# Fitting a nanobody to the loops and helices of phocein

This site on the MOB-like protein phocein poses a mixed chemical problem. Loops carrying aromatic and aliphatic side chains lie beside a helical surface rich in arginine, so a binder has to cover greasy groups while accommodating charged ones. Every effect on binding described here, like every structure, comes from a prediction model rather than a laboratory test.

Target: MDSTLAVQQYIQQNIRADCSNIDKILEPPEGQDEGVWKYEHLRQFCLELNGLAVKLQSECHPDTCTQMTATEQWIFLCAAHKTPKECPAIDYTRHTLDGAACLLNSNKYFPSRVSIKGSSVAKLGSVCRRIYRIFSHAYFHHRQIFDEYENETFLCHRFTKFVMKYNLMSKDNLIVPILEEEVQNSVSGESEA

Starting nanobody: QVQLVESGGGLVQAGGSLRLSCAASGRTSDIYQMGWFRQAPGKERESVAAIRWIDGITHYADSVKGRFTISRDNSKNTVYLQMNSLKPEDTAVYYCAASDAVGGLSSRIYVYWGQGTQVTVSS

Folding the sequences together gives this model.
């Protein structure tokens, strides 16, 4: 693929065909530039996370979710401000998605060729960590909304496999047990029963 | 990208003291918490101490409380571990770590890790 628009359409077609076929969706076509591939997948994750954010609005209110947290020990500071700030979880979510979209949709340079230069690629890990916090907050604090959206889209499963495949996040930072829960439940059922 | 460089390790007699330093460079505005970890041969890596960057709130493992003190110098982007009343069981490689989240003694929040510095306490 020789443009970011063509790569975006390819990814979206595979998702529409079968969103549960994560390995197929994440398999780049032959000759695909890896930087462009990671970039377009991350852009697609941000688009689909807007859907989760809309559903979270029904329950995740500033007066009850006053901090962006996963477990009670993990507090995330919003980077959308001059200095890092504790925002309500829903505000963190919107600020993070808006900031990621702005960064990823920059049109000052359109590398429509076979590669994207290094400055944009270097920021992907930080963006991944920040948007992942949306999944973790939803899982720990809005579980029914998380489960309904995940059952429909497989979005957190796909994101987790994506960041592991490309070493964009450490396994230690992936605290939603989307894959570990399956393994741990299987092991616990054997040993505990 | 954050780089962490530890220094100050070495050999010390039991009952002695040692001060570790960890200098952070690169995108240090991403640091919200720093911590020290240690790993003895054949053992799991364990948390030692943590300090929140902005407000200086500290956390300590029970095994070092009262003997070790974590501190920071924000102007130098440096965290310190003052280790007093050292015991042979404190012998380990000590690692500095940094996170863009706050999470007490949890190791799972840390994104950036140093190469480690050896501390050996002889009896």
């Amino acid at each position: 693929m020789d443009s970011t628009l063509a790569v975006q359409q390819y990814i979206q077609q595979n998702i529409r065909a079968d969103c549960s076929n994560i390995d197929k969706i994440l398999e780049p076509p032959e000759g695909q530039d890896e930087g462009v591939w990671k970039y377009e997948h991350l852009r697609q994750f941000c688009l689909e996370l807007n859907g989760l954010a809309v559903k979270l609005q029904s329950e995740c209110h500033p007066d009850t979710c006053t901090q962006m947290t996963a477990t009670e020990q993990w507090i995330f500071l919003c980077a959308a401000h001059k200095t890092p700030k504790e925002c309500p979880a829903i505000d963190y979510t919107r600020h993070t998605l808006d900031g990621a979209a702005c960064l990823l949709n920059s049109n000052k340079y359109f590398p429509s060729r076979v590669s994207i230069k290094g400055s944009s690629v270097a920021k992907l890990g930080s963006v991944c960590r920040r948007i992942y916090r949306i999944f973790s907050h939803a899982y720990f604090h809005h579980r029914q909304i998380f489960d309904e959206y995940e059952n429909e889209t497989f979005l957190c499963h796909r994101f987790t496999k994506f960041v592991m495949k490309y070493n964009l996040m450490s396994k230690d930072n992936l605290i939603v047990p989307i894959l570990e829960e399956e393994v741990q439940n299987s092991v616990s059922g054997e040993s505990e029963a | 990208q954050v780089q962490l460089v530890e220094s100050g390790g070495g050999l010390v007699q039991a009952g002695g003291s040692l001060r570790l330093s960890c200098a952070a460079s690169g995108r240090t505005s991403d640091i919200y918490q720093m911590g020290w970890f240690r790993q003895a041969p054949g053992k799991e890596r364990e948390s030692v101490a943590a300090i929140r960057w902005i407000d200086g709130i500290t956390h300590y493992a029970d095994s070092v409380k009262g003997r070790f003190t974590i501190s920071r110098d924000n102007s130098k982007n440096t965290v310190y571990l003052q280790m007093n009343s050292l015991k042979p069981e404190d012998t380990a490689v000590y690692y500095c770590a940094a996170s863009d989240a706050v999470g007490g003694l949890s190791s799972r929040i840390y994104v950036y890790w140093g190469q480690g510095t050896q501390v050996t306490v002889s009896s």

Numbering runs sequentially along each chain, without an antibody scheme. At the start, CDR3 makes most of the contacts, reaching target residues W74 to F76, R129, R133 and the stretch around D172, while CDR1 lies against target L77 and P84. Each step alters the baseline, the best design so far, and all substitutions are in the binder.

## The flanking positions of CDR3 and CDR1

Step 1 assesses Y110→S with V111→Q, and the binder is predicted to perform like the baseline. Position 110 only grazes target N173 either way, and glutamine rests against target R129 as valine does. The binder shifts and picks up contacts, including a salt bridge from its D100 to target R130, but these bring no net benefit and the baseline stays.

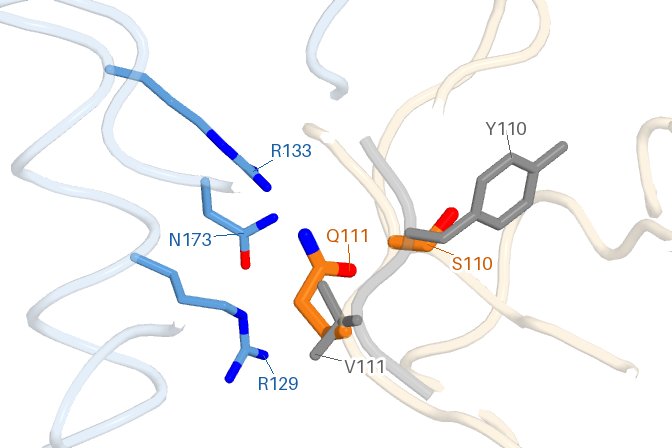
Y110→S and V111→Q near target R129, R133 and N173, with old side chains in gray, new ones in orange and target residues in blue. These views use one predicted model apiece and draw its polar contacts as dashes; the text counts only contacts that most of the models share.

Carrying D30→E and S106→D, the design in step 2 is predicted to be a stronger binder. In CDR1, D30 only brushes target R130, whereas the longer glutamate forms a salt bridge with target R129. In CDR3, aspartate turns a glancing contact with target W74 into packing and a hydrogen bond. Either could outweigh the hydrogen bond that binder R108 loses to the backbone of target D172. Both substitutions enter the baseline.

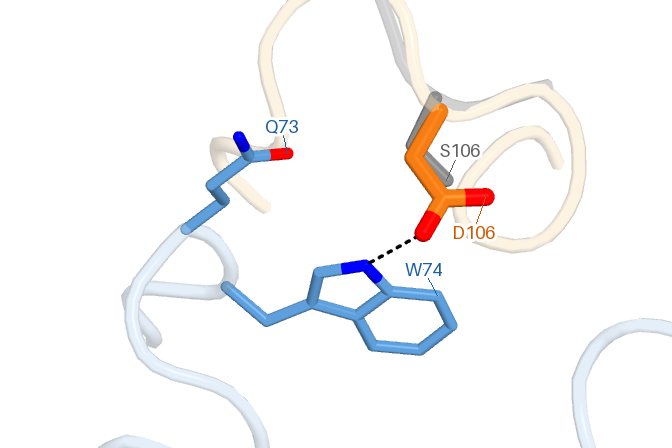
S106→D beside target Q73 and W74.

## Opposite the arginine patch

For I54→V with D100→G, step 3 computes much weaker binding. I54, in CDR2, has no consistent contact, but D100 forms salt bridges with target R129 and R133. The variant cannot be placed reliably on the target. Losing the carboxylate is the likelier cause, though the pairing leaves that unproven.

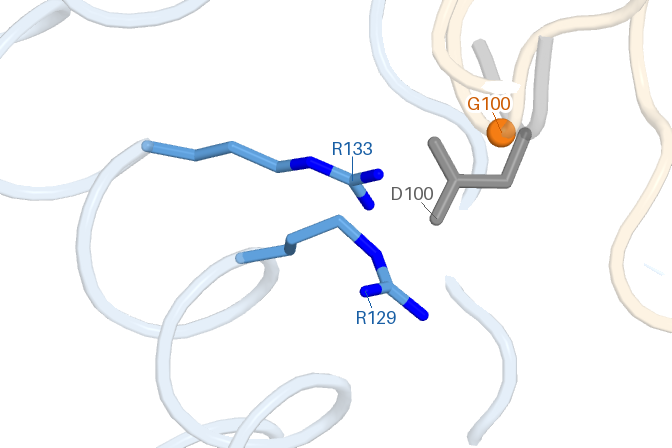
D100→G opposite target R129 and R133.

With D100→T and Y112→V in step 4, the binder is predicted to fall far short of the baseline. Again no dependable binding arrangement emerges. Threonine cannot replace the charge of aspartate, and valine lacks the hydroxyl with which Y112 can hydrogen-bond to target R129, so both may weaken the hold on that arginine.

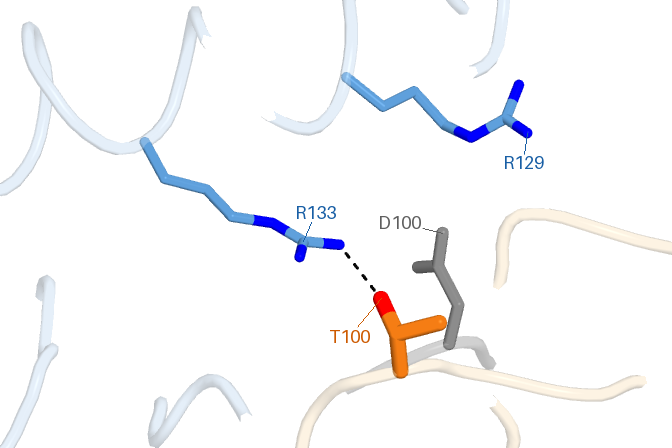
D100→T opposite target R129 and R133.

Step 5 pairs Y32→L with D100→S and probably gives a far weaker binder. The ring of Y32 normally lies against target L77 and P84, and leucine offers no such flat face. Serine is polar but uncharged, a poor stand-in for a salt-bridge partner. The model finds no convincing placement, and the baseline stands.

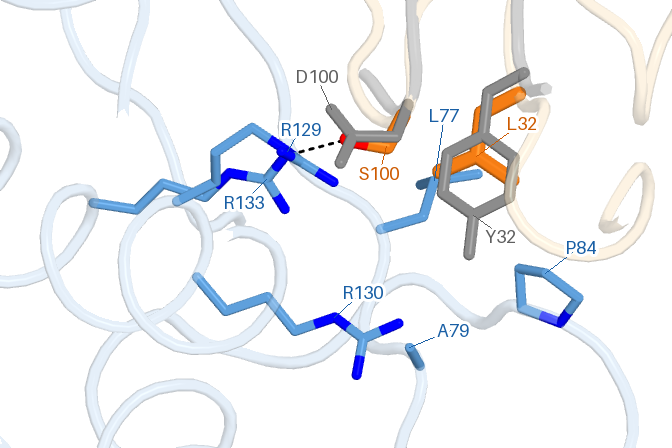
Y32→L and D100→S with target L77, P84, R129 and R133.

## CDR3 between the tryptophan loop and the helices

Much weaker binding is computed for D106→W in step 6. The indole spreads over target T71, Q73 and W74, and binder R108 regains its hydrogen bond to the backbone of target D172. However, position 106 loses its charge and its hydrogen bond to target W74, and the extra packing apparently cannot compensate.

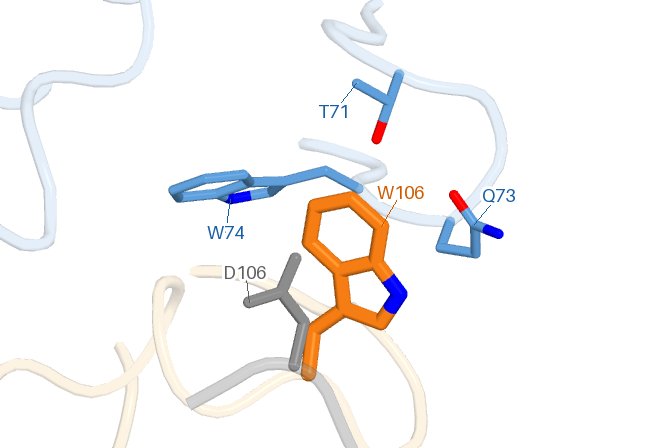
D106→W against target T71, Q73 and W74.

Step 7 assesses S99→A with G103→A, and the binder is predicted to outperform the baseline. Position 99 stays out of regular contact, while the new methyl at 103 settles against target W74, which glycine only skims. Alanine may also restrain the loop, and an internal effect at 99 cannot be excluded. Both substitutions are carried forward.

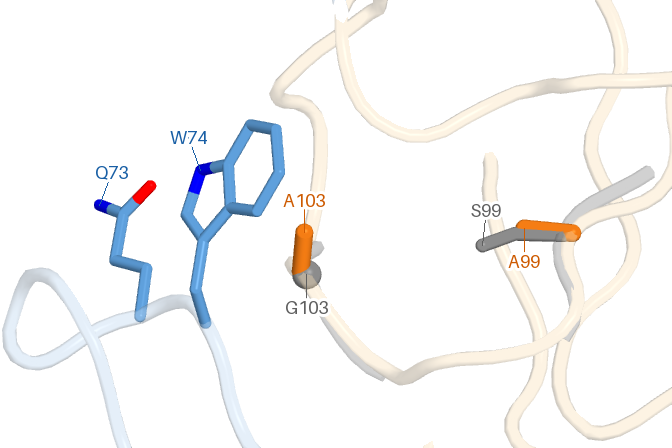
S99→A and G103→A, shown with target Q73 and W74.

Carrying Y32→F and D100→G, the step 8 design is expected to bind far more weakly. Phenylalanine keeps the ring that meets target L77 and P84, yet the binder has no reliable position. Suspicion falls again on losing D100, which in this baseline adds a backbone hydrogen bond with target R133 to its salt bridges.

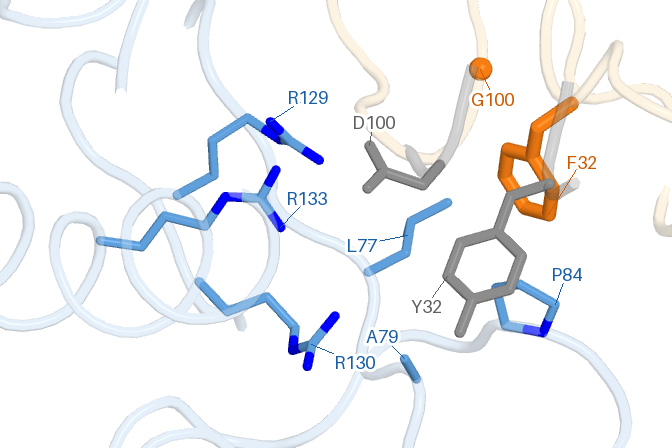
Y32→F and D100→G with target L77, P84, R129 and R133.

Step 9 computes much weaker binding for D100→W with V102→Y. Tryptophan leans on target R129 but forms no salt bridge. Tyrosine keeps the main-chain hydrogen bond to target I75 and adds packing against target I75 and L77. Meanwhile, binder A103 loses contact with target W74, and binder V111 with target R129. This step alone cannot apportion the damage.

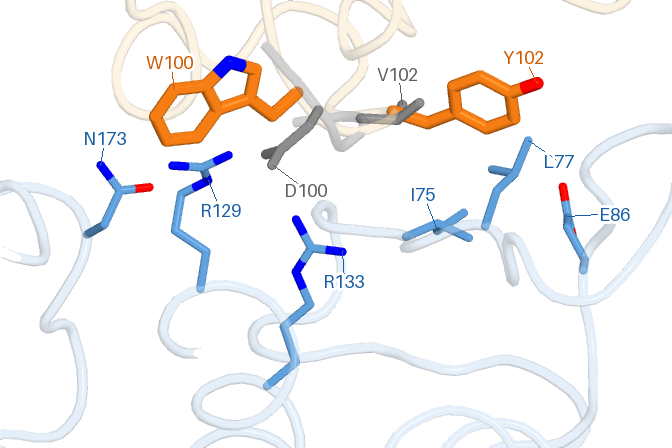
D100→W and V102→Y with target I75, L77, R129 and R133.

With R108→E alone in step 10, the binder is predicted to underperform the baseline badly. Glutamate still lies against target W74 and D172, and the backbone hydrogen bond with target N173 survives. A negative charge now sits next to target D172, however, so repulsion in place of a complementary charge is the natural explanation.

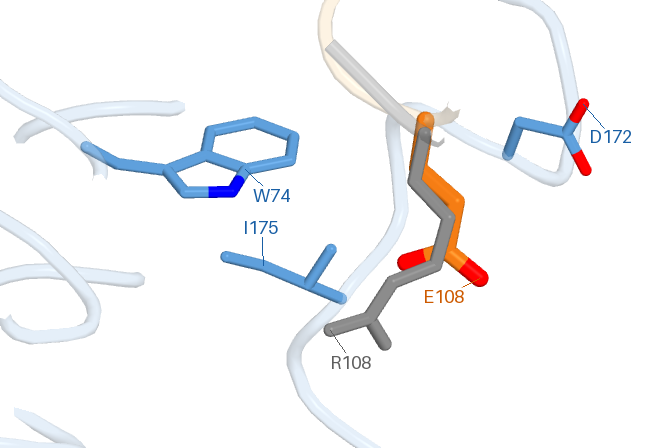
R108→E among target W74, D172 and I175.

Step 11, carrying R27→D and V111→Y, is probably a much weaker binder. In CDR1, R27 lies against target K123 despite their shared positive charge. Aspartate removes that mismatch but hardly reaches the lysine, while tyrosine at 111 keeps the contact with target R129. Lost packing or added bulk could be responsible, but the contacts do not say which.

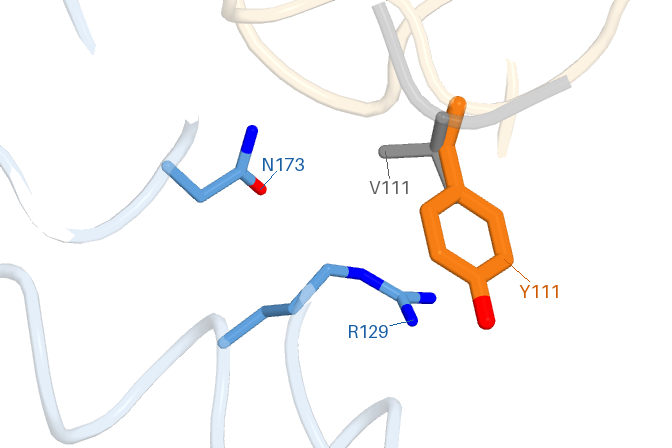
V111→Y near target R129 and N173.

For the reversion D106→S, step 12 computes far weaker binding. Here serine keeps both the packing and the hydrogen bond with target W74, and binder R108 recovers its bond to the backbone of target D172, so the contacts do not explain the drop. Taken with the tryptophan variant, it suggests that the carboxylate itself matters, perhaps electrostatically.

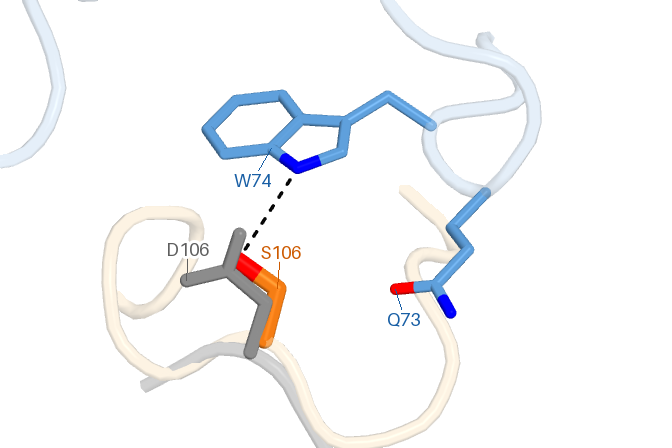
D106→S beside target Q73 and W74.

Step 13 assesses V102→G with D106→Y, and the binder is predicted to do far worse than the baseline. The model cannot settle on a bound arrangement. Tyrosine removes the carboxylate beside target W74, and glycine may loosen the stretch of backbone that pairs with target I75.

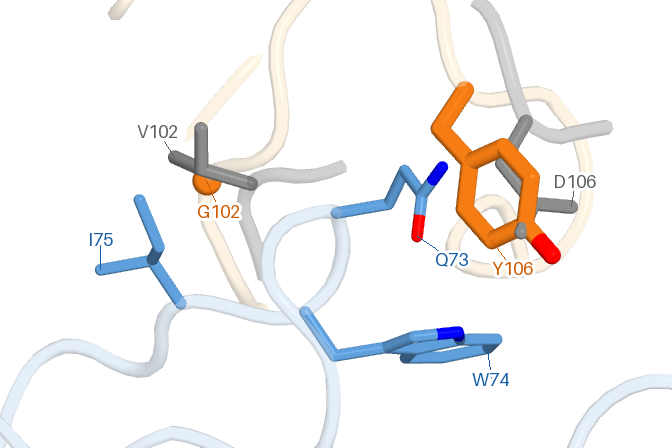
V102→G and D106→Y with target Q73, W74 and I75.

Carrying V102→S and R108→Q, the step 14 design is also expected to be a far weaker binder. Serine preserves the main-chain bond to target I75. Glutamine retains the contacts of arginine and adds a hydrogen bond to the backbone of target D172. Losing the positive charge would fit the glutamate result, although losing the hydrophobic valine may contribute.

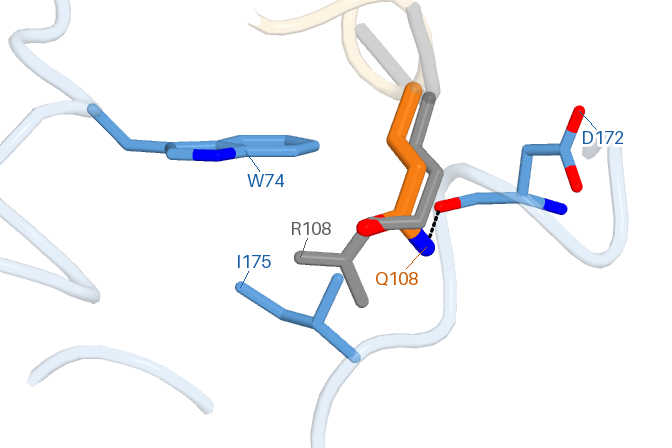
R108→Q among target W74, D172 and I175.

## CDR1 and the middle of CDR3

Step 15 computes weaker binding for Y32→W with V111→I, a plain rather than a large loss. Tryptophan keeps the contact with target L77 but gives up target P84, while isoleucine meets target R129 as valine does. The larger ring may simply fit less well, and the baseline stays.

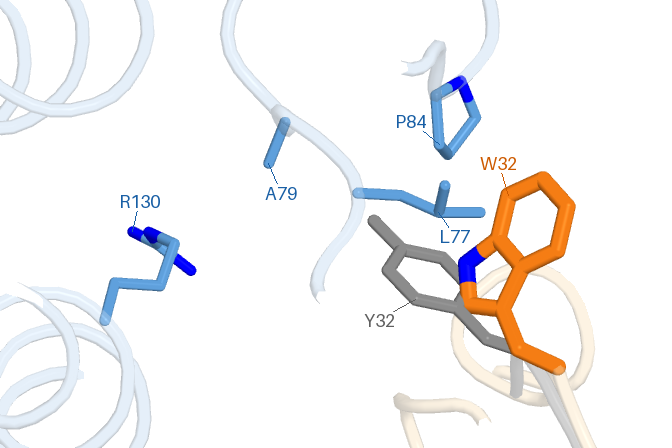
Y32→W with target L77, A79, P84 and R130.

With A103→G and G104→P in step 16, the binder is predicted to fall well below the baseline. Proline presses against target Q73 and W74, more than G104 does, but position 103 loses its packing on that tryptophan and binder D106 loses its hydrogen bond to it. Proline may force an unsuitable bend on the loop.

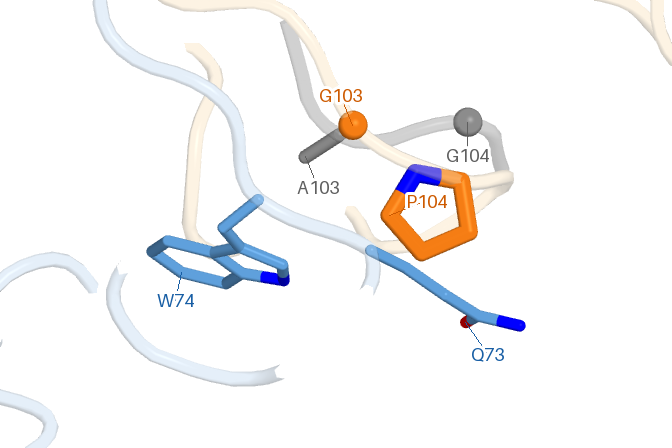
A103→G and G104→P beside target Q73 and W74.

Step 17 carries R27→A and V111→A and probably binds much more weakly. Position 27 loses touch with target K123, the smaller residue at 111 still meets target R129, and binder I109 gains contact with target F76. As in step 11, relieving the apparent repulsion brings no net gain, but both steps also change V111, so the cause stays open.

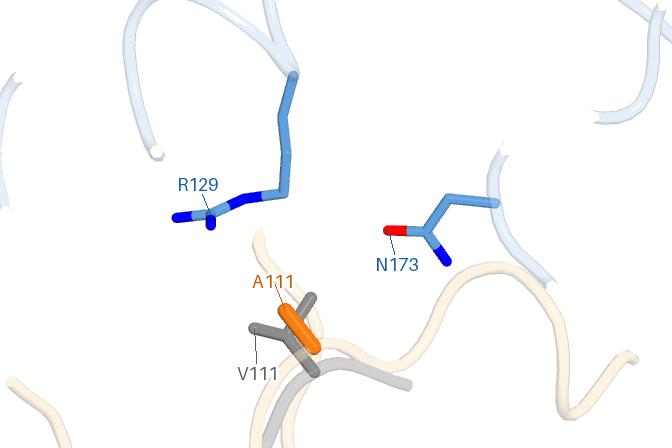
V111→A near target R129 and N173.

Tighter binding is computed for V102→Y alone in step 18. The main-chain hydrogen bond to target I75 remains, and the ring adds contact with target I75 and L77, plausibly covering hydrophobic surface that valine cannot reach. The substitution is kept, and it points to D100→W as the cause of the loss in step 9.

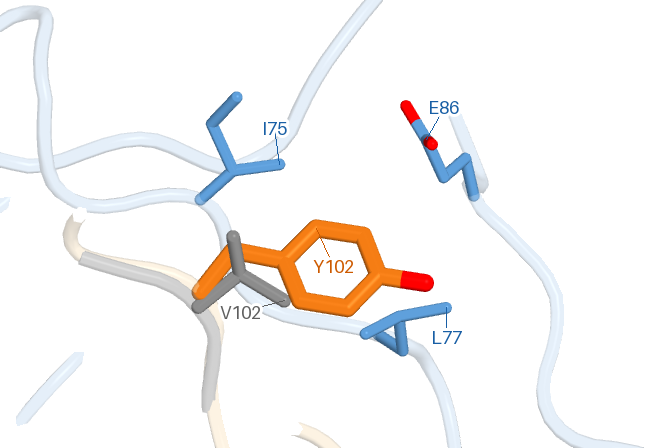
V102→Y with target I75, L77 and E86.

## The assembled interface

The best design overall combines D30→E, S99→A, V102→Y, G103→A and S106→D. It is predicted to bind far better than the starting nanobody, with a confidently modelled interface. In this model, binder R52 also forms a salt bridge with target E86, binder I54 rests on target P84, and binder Y32 hydrogen-bonds to target R130.

Final nanobody: QVQLVESGGGLVQAGGSLRLSCAASGRTSEIYQMGWFRQAPGKERESVAAIRWIDGITHYADSVKGRFTISRDNSKNTVYLQMNSLKPEDTAVYYCAAADAYAGLDSRIYVYWGQGTQVTVSS

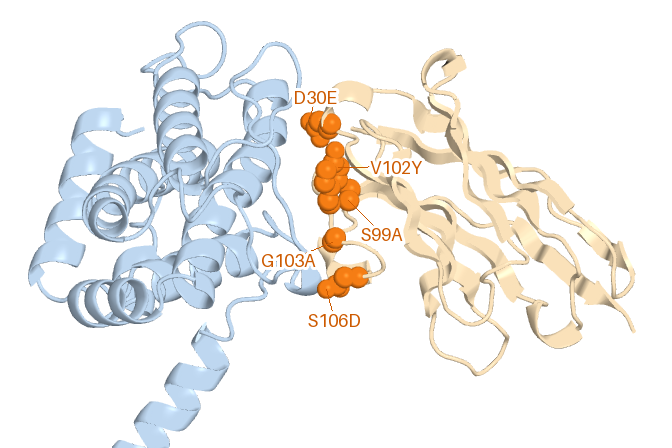
The final complex, with the target in pale blue, the binder in pale orange and side chains that differ from the start as orange spheres.

## What this target wants

The predictions favor acidic side chains opposite target R129 and R133, above all aspartate at binder position 100, whose every replacement accompanies a large predicted loss. Glutamate at 30 adds a salt bridge, though it is never tested alone. Around target W74, they favor aspartate at 106, arginine at 108 beside target D172 and, less certainly, alanine at 103. Along the hydrophobic loop, they favor tyrosine at 102, with its backbone paired to target I75, and keeping tyrosine at 32 against target L77 and P84.

They argue against removing the charge at 100 or 106 and against an acid at 108, and more tentatively against proline at 104 or changing R27 and V111 together. Extra contacts alone are a poor guide here, since added bulk is predicted to help where it covers hydrophobic surface without sacrificing a charged partner.